A helical minibinder against a putative pre-16S rRNA nuclease

The surface this binder covers is a patch of β-strands, bordered by loops and the end of a helix, on a putative pre-16S rRNA nuclease from Salinisphaeraceae. The effects described below come from structure prediction, as do the structures themselves, and real binding may differ.

Target: MPDSGPPDVVLGFDFGMRRIGVAVGSGVSGSAQALTTLHHSGDGPDWAAVRRLVGEWRPQALVVGLPLLESGEEQPITGHARWFMRELGAQFNLPIHQADERFTSTEALARLRTERASGARRKRLSKGDTDAMAAQIILETWLISHRDG

Starting binder: PSEEELKELYEIAKELAEEVKPIIKELEKSDSPEAERLGRIARVINVDLDIAIHRYEEWKAANQ

Co-folded model of the target and the binder:
Amino acid sequence: MPDSGPPDVVLGFDFGMRRIGVAVGSGVSGSAQALTTLHHSGDGPDWAAVRRLVGEWRPQALVVGLPLLESGEEQPITGHARWFMRELGAQFNLPIHQADERFTSTEALARLRTERASGARRKRLSKGDTDAMAAQIILETWLISHRDG
Amino acid sequence: PSEEELKELYEIAKELAEEVKPIIKELEKSDSPEAERLGRIARVINVDLDIAIHRYEEWKAANQ
């Protein structure tokens, strides 16, 4: 009987400079699914869209990928991700968790982003699909690490 | 499981997802703590069904 297993429904975010990848996940199955990609405007993140997704899925927690260097040191985008976490906490009465990307498959994320940039997959992937898939990978990794004691 | 078994499970998951959605909406009409708890359970079931459905579709597309 785990005393603090993962929440039943979570939303995960891959926060970038131009876009936010979004995925939904289940603490019951430990699985996640890419949902959509949100685009920033001149006023920053599309908070109306974020509020809509939270209202639609009613997650018990939110997870944000924290893009640390492998050394554990922060880089400029890390600070933006932390800022996004603080804004989520200010807007929602939900637990906000960070997904430390050193404990995710950094290589898998890099391969995904490289494949998109190189066109290695000849499929009809939009630029937004890659960001949402990254959010899915981040959330799946986070869920797996929180299933096992 | 065989490809035929996976397809059958996929079709069942789609039918269940369509049945769960109106249950979620009915539970949302009540303010009782029991309805809220049951609603949370129904929502996670719906999320897992949605995930399973999309995984099958992605697998099928990748094998074409």

The binder has two helices, and the second makes most of the contacts. Its V44, V47 and I51 lie against the target's strands, while its D48 hydrogen-bonds to target S26 and S29. From the first helix, E28 forms a salt bridge with target R58. Each trial mutates the parent, the best design so far, and is compared with it. Residues belong to the binder unless marked as the target's.

The first trial is R40K+V44I+D48G. R40 grazes target Q60, V44 rests on target D8, V9 and V28, and D48 bonds to the two target serines. The result is a predicted loss, and the variant has no reliable placement. Glycine cannot make the side-chain hydrogen bonds and tends to loosen a helix, although the other mutations may share the blame.

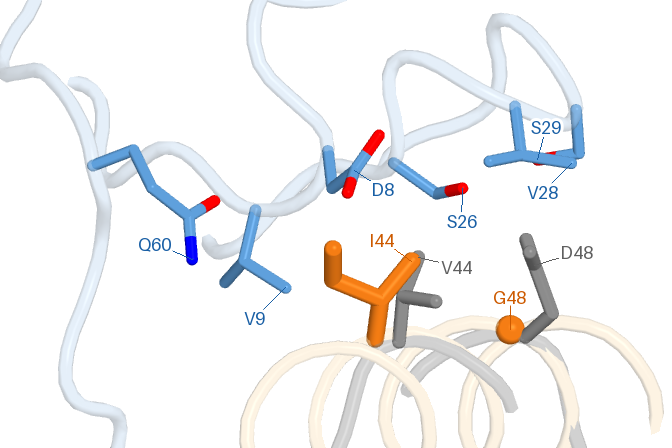
V44I and D48G, overlaid on the parent's pose near target V9, S26, V28 and S29, with old side chains gray, new ones orange and target residues blue. Each close-up shows one of several predicted models, with close polar atoms joined by dashes; the text counts only contacts that most of the models share.

In G39L+R43S+D48E, G39 has no lasting contact, R43 lies against the like-charged target R58, and D48 still holds the serines. The modelled interaction gets stronger, and this becomes the parent. L39 packs against target R58, S43 makes only light contacts, and E48 keeps the hydrogen bonds while also packing on target S26 and reaching the backbone of target S29. Relief of repulsion, added packing and longer reach may all contribute.

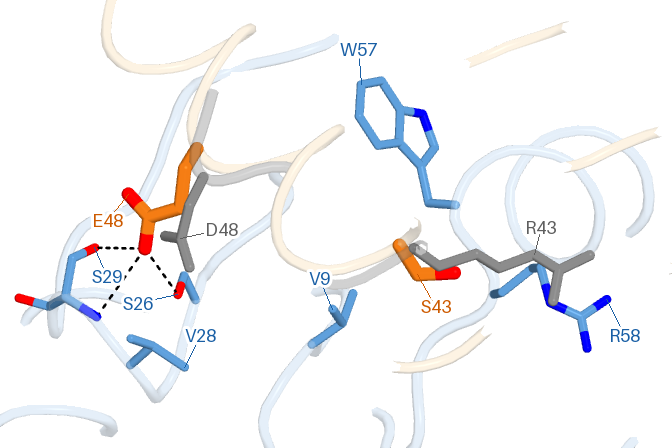
D48E and R43S beside target S26, S29, W57 and R58.

Next comes I24A+E28L+V47L. I24 brushes target R58, E28 pairs with it, and V47 nestles among target V9, V24, G25, S26 and W57. A large predicted loss follows, with no dependable binding geometry. Leucine at 28 cannot form the salt bridge, and at 47 it may crowd a site that fits valine.

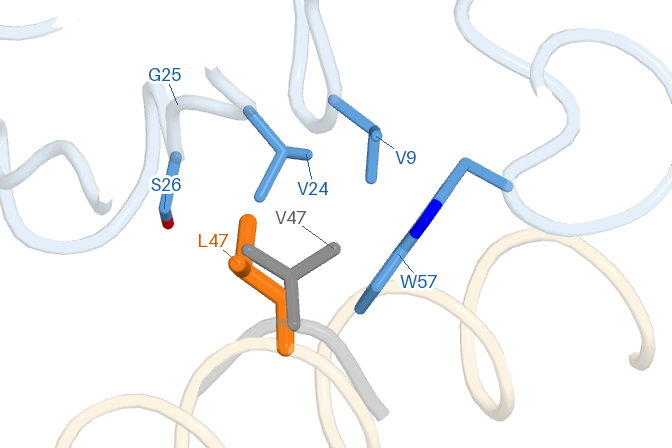
V47L among target V9, V24, G25, S26 and W57.

E28D+E48T+D50S alters the salt bridge to target R58, the bonds to the target serines, and D50, which leans on target W57. The modelled interaction gets much weaker, and the complex cannot be placed with confidence. All three side chains are shortened, so lost reach is a plausible cause.

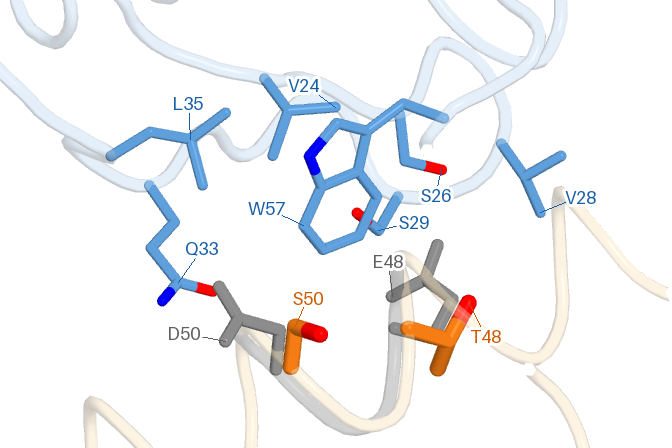
D50S and E48T near target S26, S29 and W57.

In L39E+E58Q+Q64E, L39 packs against target R58, binder E58 skims target Q33, and the backbone of Q64 bonds to target R122. The predicted loss is large. E39 gains a salt bridge to target R58 and Q58 still skims target Q33, but E64 has no lasting contact. The new charge pair evidently fails to offset the other effects.

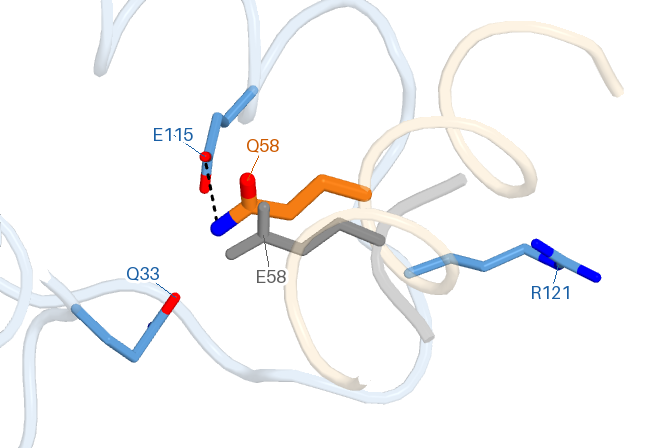
E58Q with target Q33, E115 and R121.

D50F changes only the aspartate lying against target W57. It brings a predicted gain and is carried forward. The phenylalanine spreads across target V24, Q33, L35 and W57. This largely nonpolar patch probably suits a broad ring better than a small carboxylate, which is costly to strip of water.

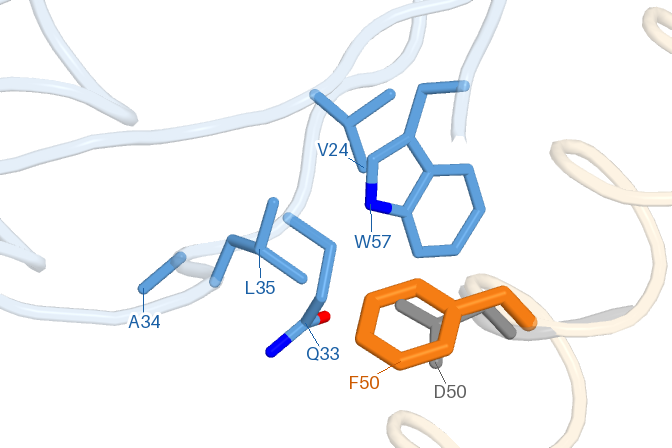
D50F beside target V24, Q33, L35 and W57.

E48Y replaces the glutamate that engages target S26 and S29. The modelled interaction becomes far weaker. Tyrosine packs on target S29 and bonds to its side chain and backbone, but lets go of target S26. A compact carboxylate seems better able to serve both serines than a hydroxyl on a bulky ring.

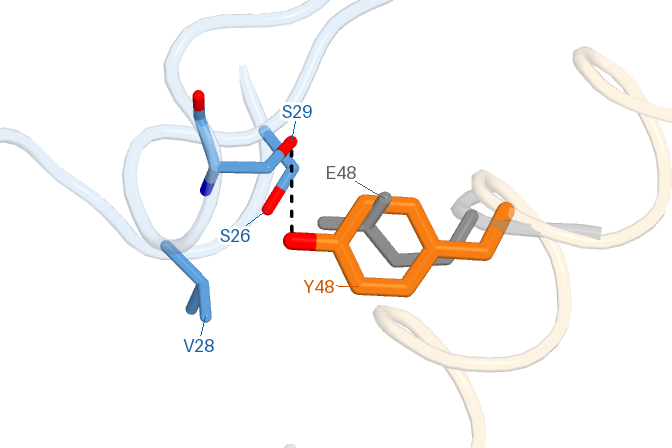
E48Y next to target S26, V28 and S29.

The next trial is R40Y+F50I+R55L. R40 lightly touches target D8 and Q60, F50 covers the nonpolar patch, and R55 bonds to the backbone of target A32 and pairs with target E140. The outcome is a large predicted loss. Y40 gains hydrogen bonds and packing at target D8 and Q60, but I50 retains only target W57 and L55 loses touch. V44, V47 and E48 also shed contacts, suggesting that gains at the edge cannot repay a poorer central fit.

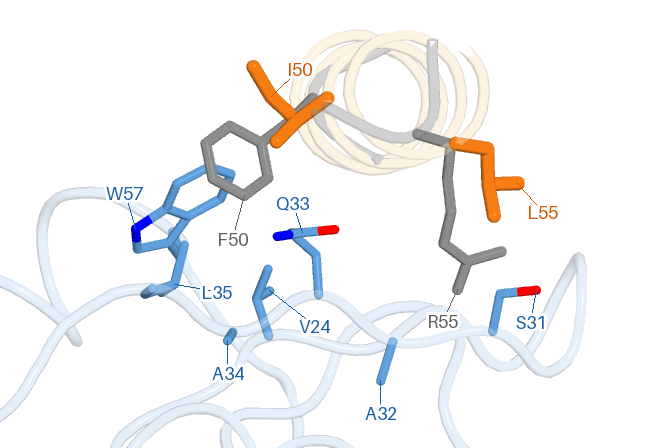
F50I and R55L near target V24, A32, Q33, L35 and W57.

In A17R+E57R+E58R, neither A17 nor E57 has a steady partner, while E58 hydrogen-bonds to target Q33. The modelled interaction strengthens, giving a new parent. R17 brushes target W57, R57 remains free, and binder R58 keeps the bond to target Q33. R55 trades target A32 and E140 for target S31. These contacts do not clearly explain the gain, though the more positive overall charge may matter.

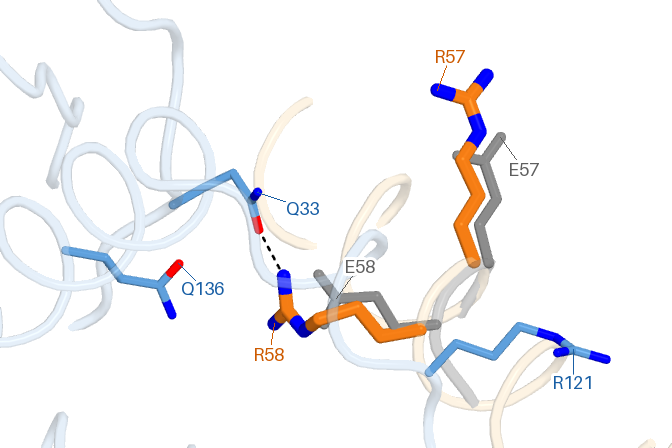
E58R and E57R with target Q33, R121 and Q136.

E28Q+R40N+R55E acts on polar links: E28 now pairs with target R58, R40 with target D8, and R55 bonds to target S31. A loss is predicted. Q28 and N40 make only glancing contacts and E55 has no steady partner, although E36 picks up a salt bridge to target R58. Giving up the existing links probably costs more than this replacement returns.

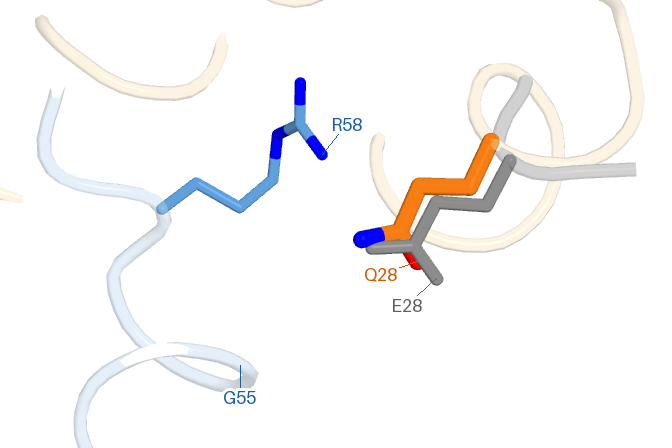
E28Q beside target G55 and R58.

E36R+R40K+V47L involves E36, which has no steady contact in the parent, R40, paired with target D8, and V47 in its site on the strands. The modelled interaction weakens sharply. R36 finds no partner and K40 loses the salt bridge. L47 touches the same residues as valine, but E48 no longer packs on target S26, hinting that the larger side chain displaces its neighbour.

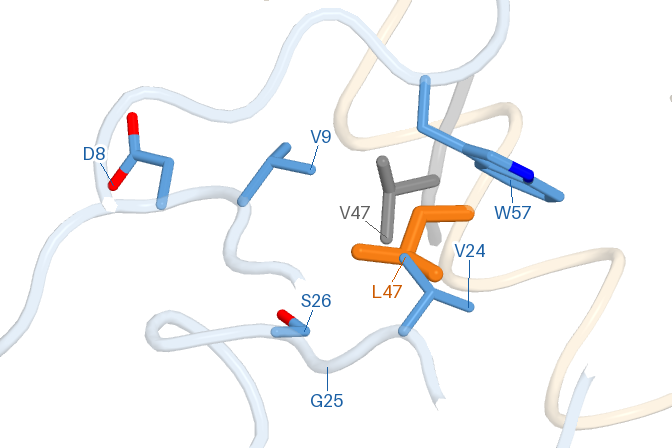
V47L with target V9, V24, G25, S26 and W57.

E48L puts a nonpolar side chain in place of the glutamate bonded to target S26 and S29. This gives a predicted loss. Leucine only skims target S26, V28 and S29. It is of similar size to glutamate but cannot accept hydrogen bonds, so filling the space appears insufficient.

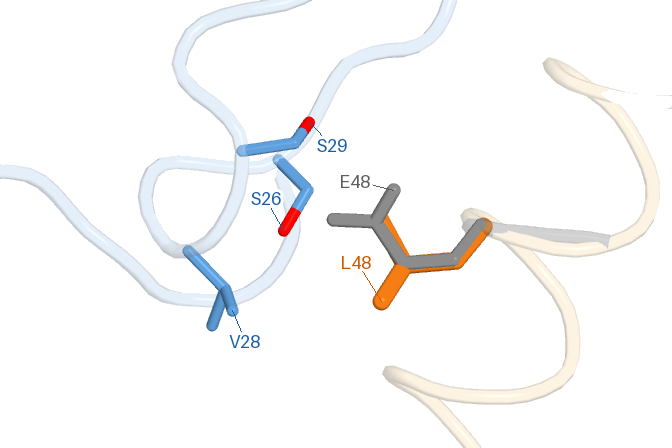
E48L against target S26, V28 and S29.

In V47L+F50Y+R55K, V47 and F50 occupy adjoining nonpolar sites and R55 bonds to target S31. The predicted loss is a large one. L47 and Y50 keep their predecessors' partners, but K55 loses its hold, E48 stops packing on target S26, and I51 leaves target A32. Every variant with V47L has fared much worse, which suggests crowding, though the mutation is never tested alone.

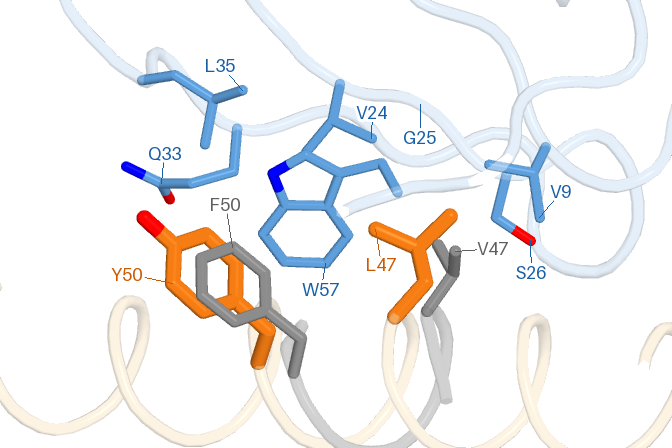
V47L and F50Y near target V9, V24, L35 and W57.

L39Y+V44R+I51F enlarges L39, on target R58; V44, on target D8, V9 and V28; and I51, on target S31 and A32. The modelled interaction gets much weaker, and no trustworthy arrangement emerges. Extra bulk may keep the helix from seating, and arginine would bring charge against the target valines.

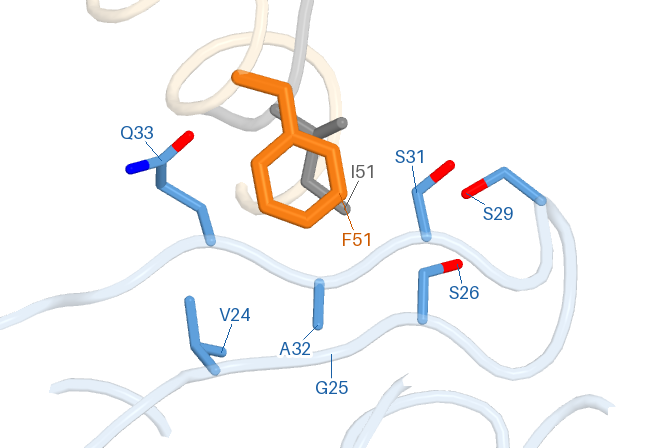
I51F beside target S31, A32 and Q33.

E15I changes a first-helix residue with no steady target contact. The modelled interaction is essentially unchanged, and the parent stays. Isoleucine finds no partner either, as expected for a position away from the interface.

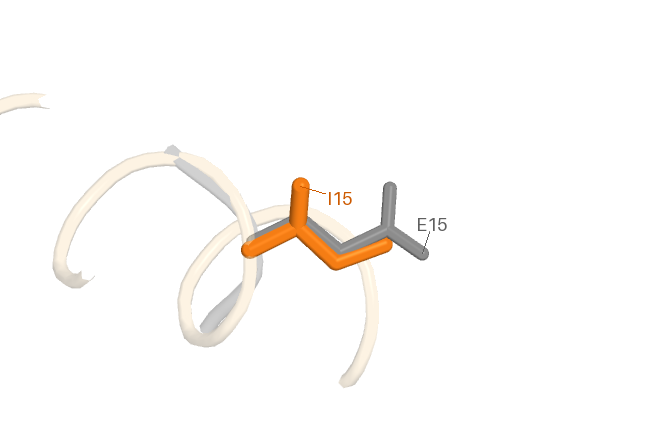
E15I, with no target residue close enough to be drawn.

E18A+P22A+F50Y combines two first-helix positions that lack target contacts with the ring on target V24, Q33, L35 and W57. A gain is predicted, and the variant becomes the parent. The alanines remain out of contact and Y50 covers the same patch. Elsewhere, E36 pairs with target R58 and A61 packs on target A120. Replacing proline may steady the first helix, but no mutation can be credited separately. Tyrosine is at least tolerated at 50, making it a less likely cause of the loss with V47L+F50Y+R55K.

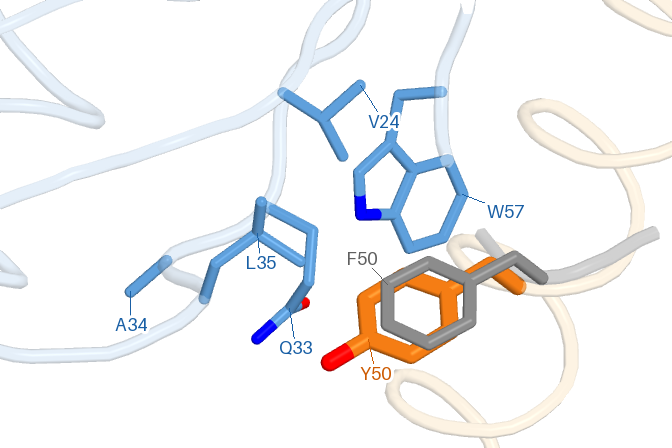
F50Y with target V24, Q33, L35 and W57.

In E19K+E48D+Y50Q, E19 is out of contact, E48 holds the target serines, and Y50 covers the nonpolar patch. The modelled interaction is much weaker. K19 has no partner, D48 bonds to both serines but loses the packing and backbone bond, and Q50 keeps only target W57. The E36 salt bridge and the contact of V47 with target G25 also disappear. Reduced reach and coverage are the likely causes.

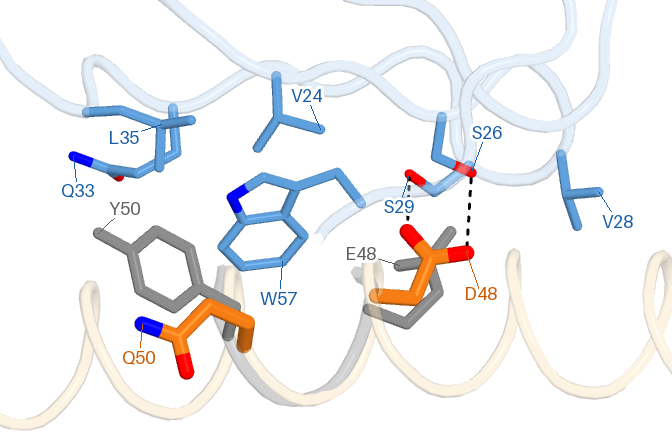
Y50Q and E48D near target V24, S26, S29, L35 and W57.

L39E replaces the leucine packed against target R58. The result is a predicted loss. E39 keeps the packing and adds a salt bridge, but E36 loses its own bridge to that arginine. As in the earlier variant with E39, pairing the charges brings no net benefit. With E28 already nearby, another carboxylate may merely compete for the same partner.

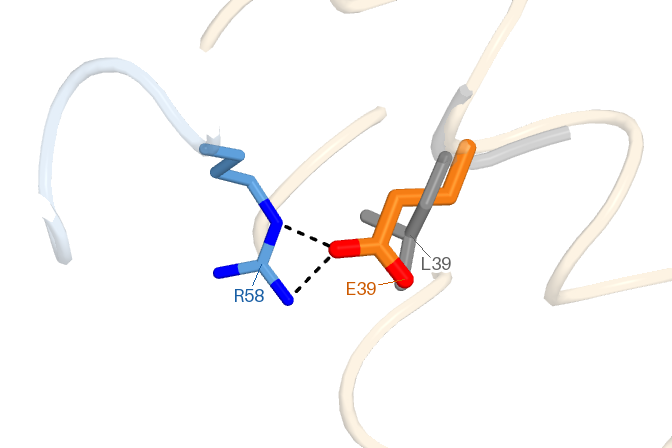
L39E beside target R58.

The best design overall comes from the E18A+P22A+F50Y trial. Relative to the start it carries A17R+E18A+P22A+G39L+R43S+D48E+D50Y+E57R+E58R, with a large predicted gain and a confidently modelled interface.

Final binder: PSEEELKELYEIAKELRAEVKAIIKELEKSDSPEAERLLRIASVINVELYIAIHRYRRWKAANQ

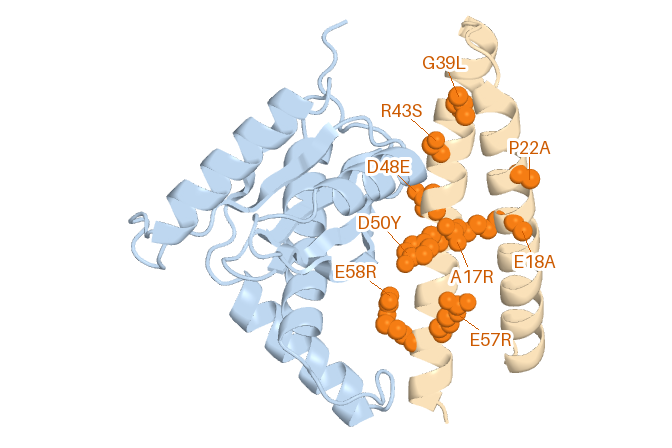
The whole final complex, with the target pale blue, the binder pale orange, and side chains that differ from the start as orange spheres.

For this target, the predictions favor a helix lying close against the strands, with compact nonpolar side chains at V44, V47 and I51. Position 50 does best with an aromatic ring, phenylalanine or tyrosine, across target V24, Q33, L35 and W57. Position 48 favors glutamate, which reaches both target serines and the backbone of target S29. Around target R58, the preferred arrangement is leucine at 39 for packing, glutamates at 28 and 36 for salt bridges, and a small neutral residue at 43. Farther along the helix, H54 and binder R58 meet target Q33, while A61 and A62 rest on target A120.

The predictions argue against tyrosine or leucine at 48 and an extra acid at 39. Combined mutations also caution, less directly, against added bulk at 44, 47 and 51, shorter side chains at 48, losing the ring at 50, and replacing E28, R40 or R55. New peripheral contacts are favored only when the central packing and hydrogen bonds stay intact.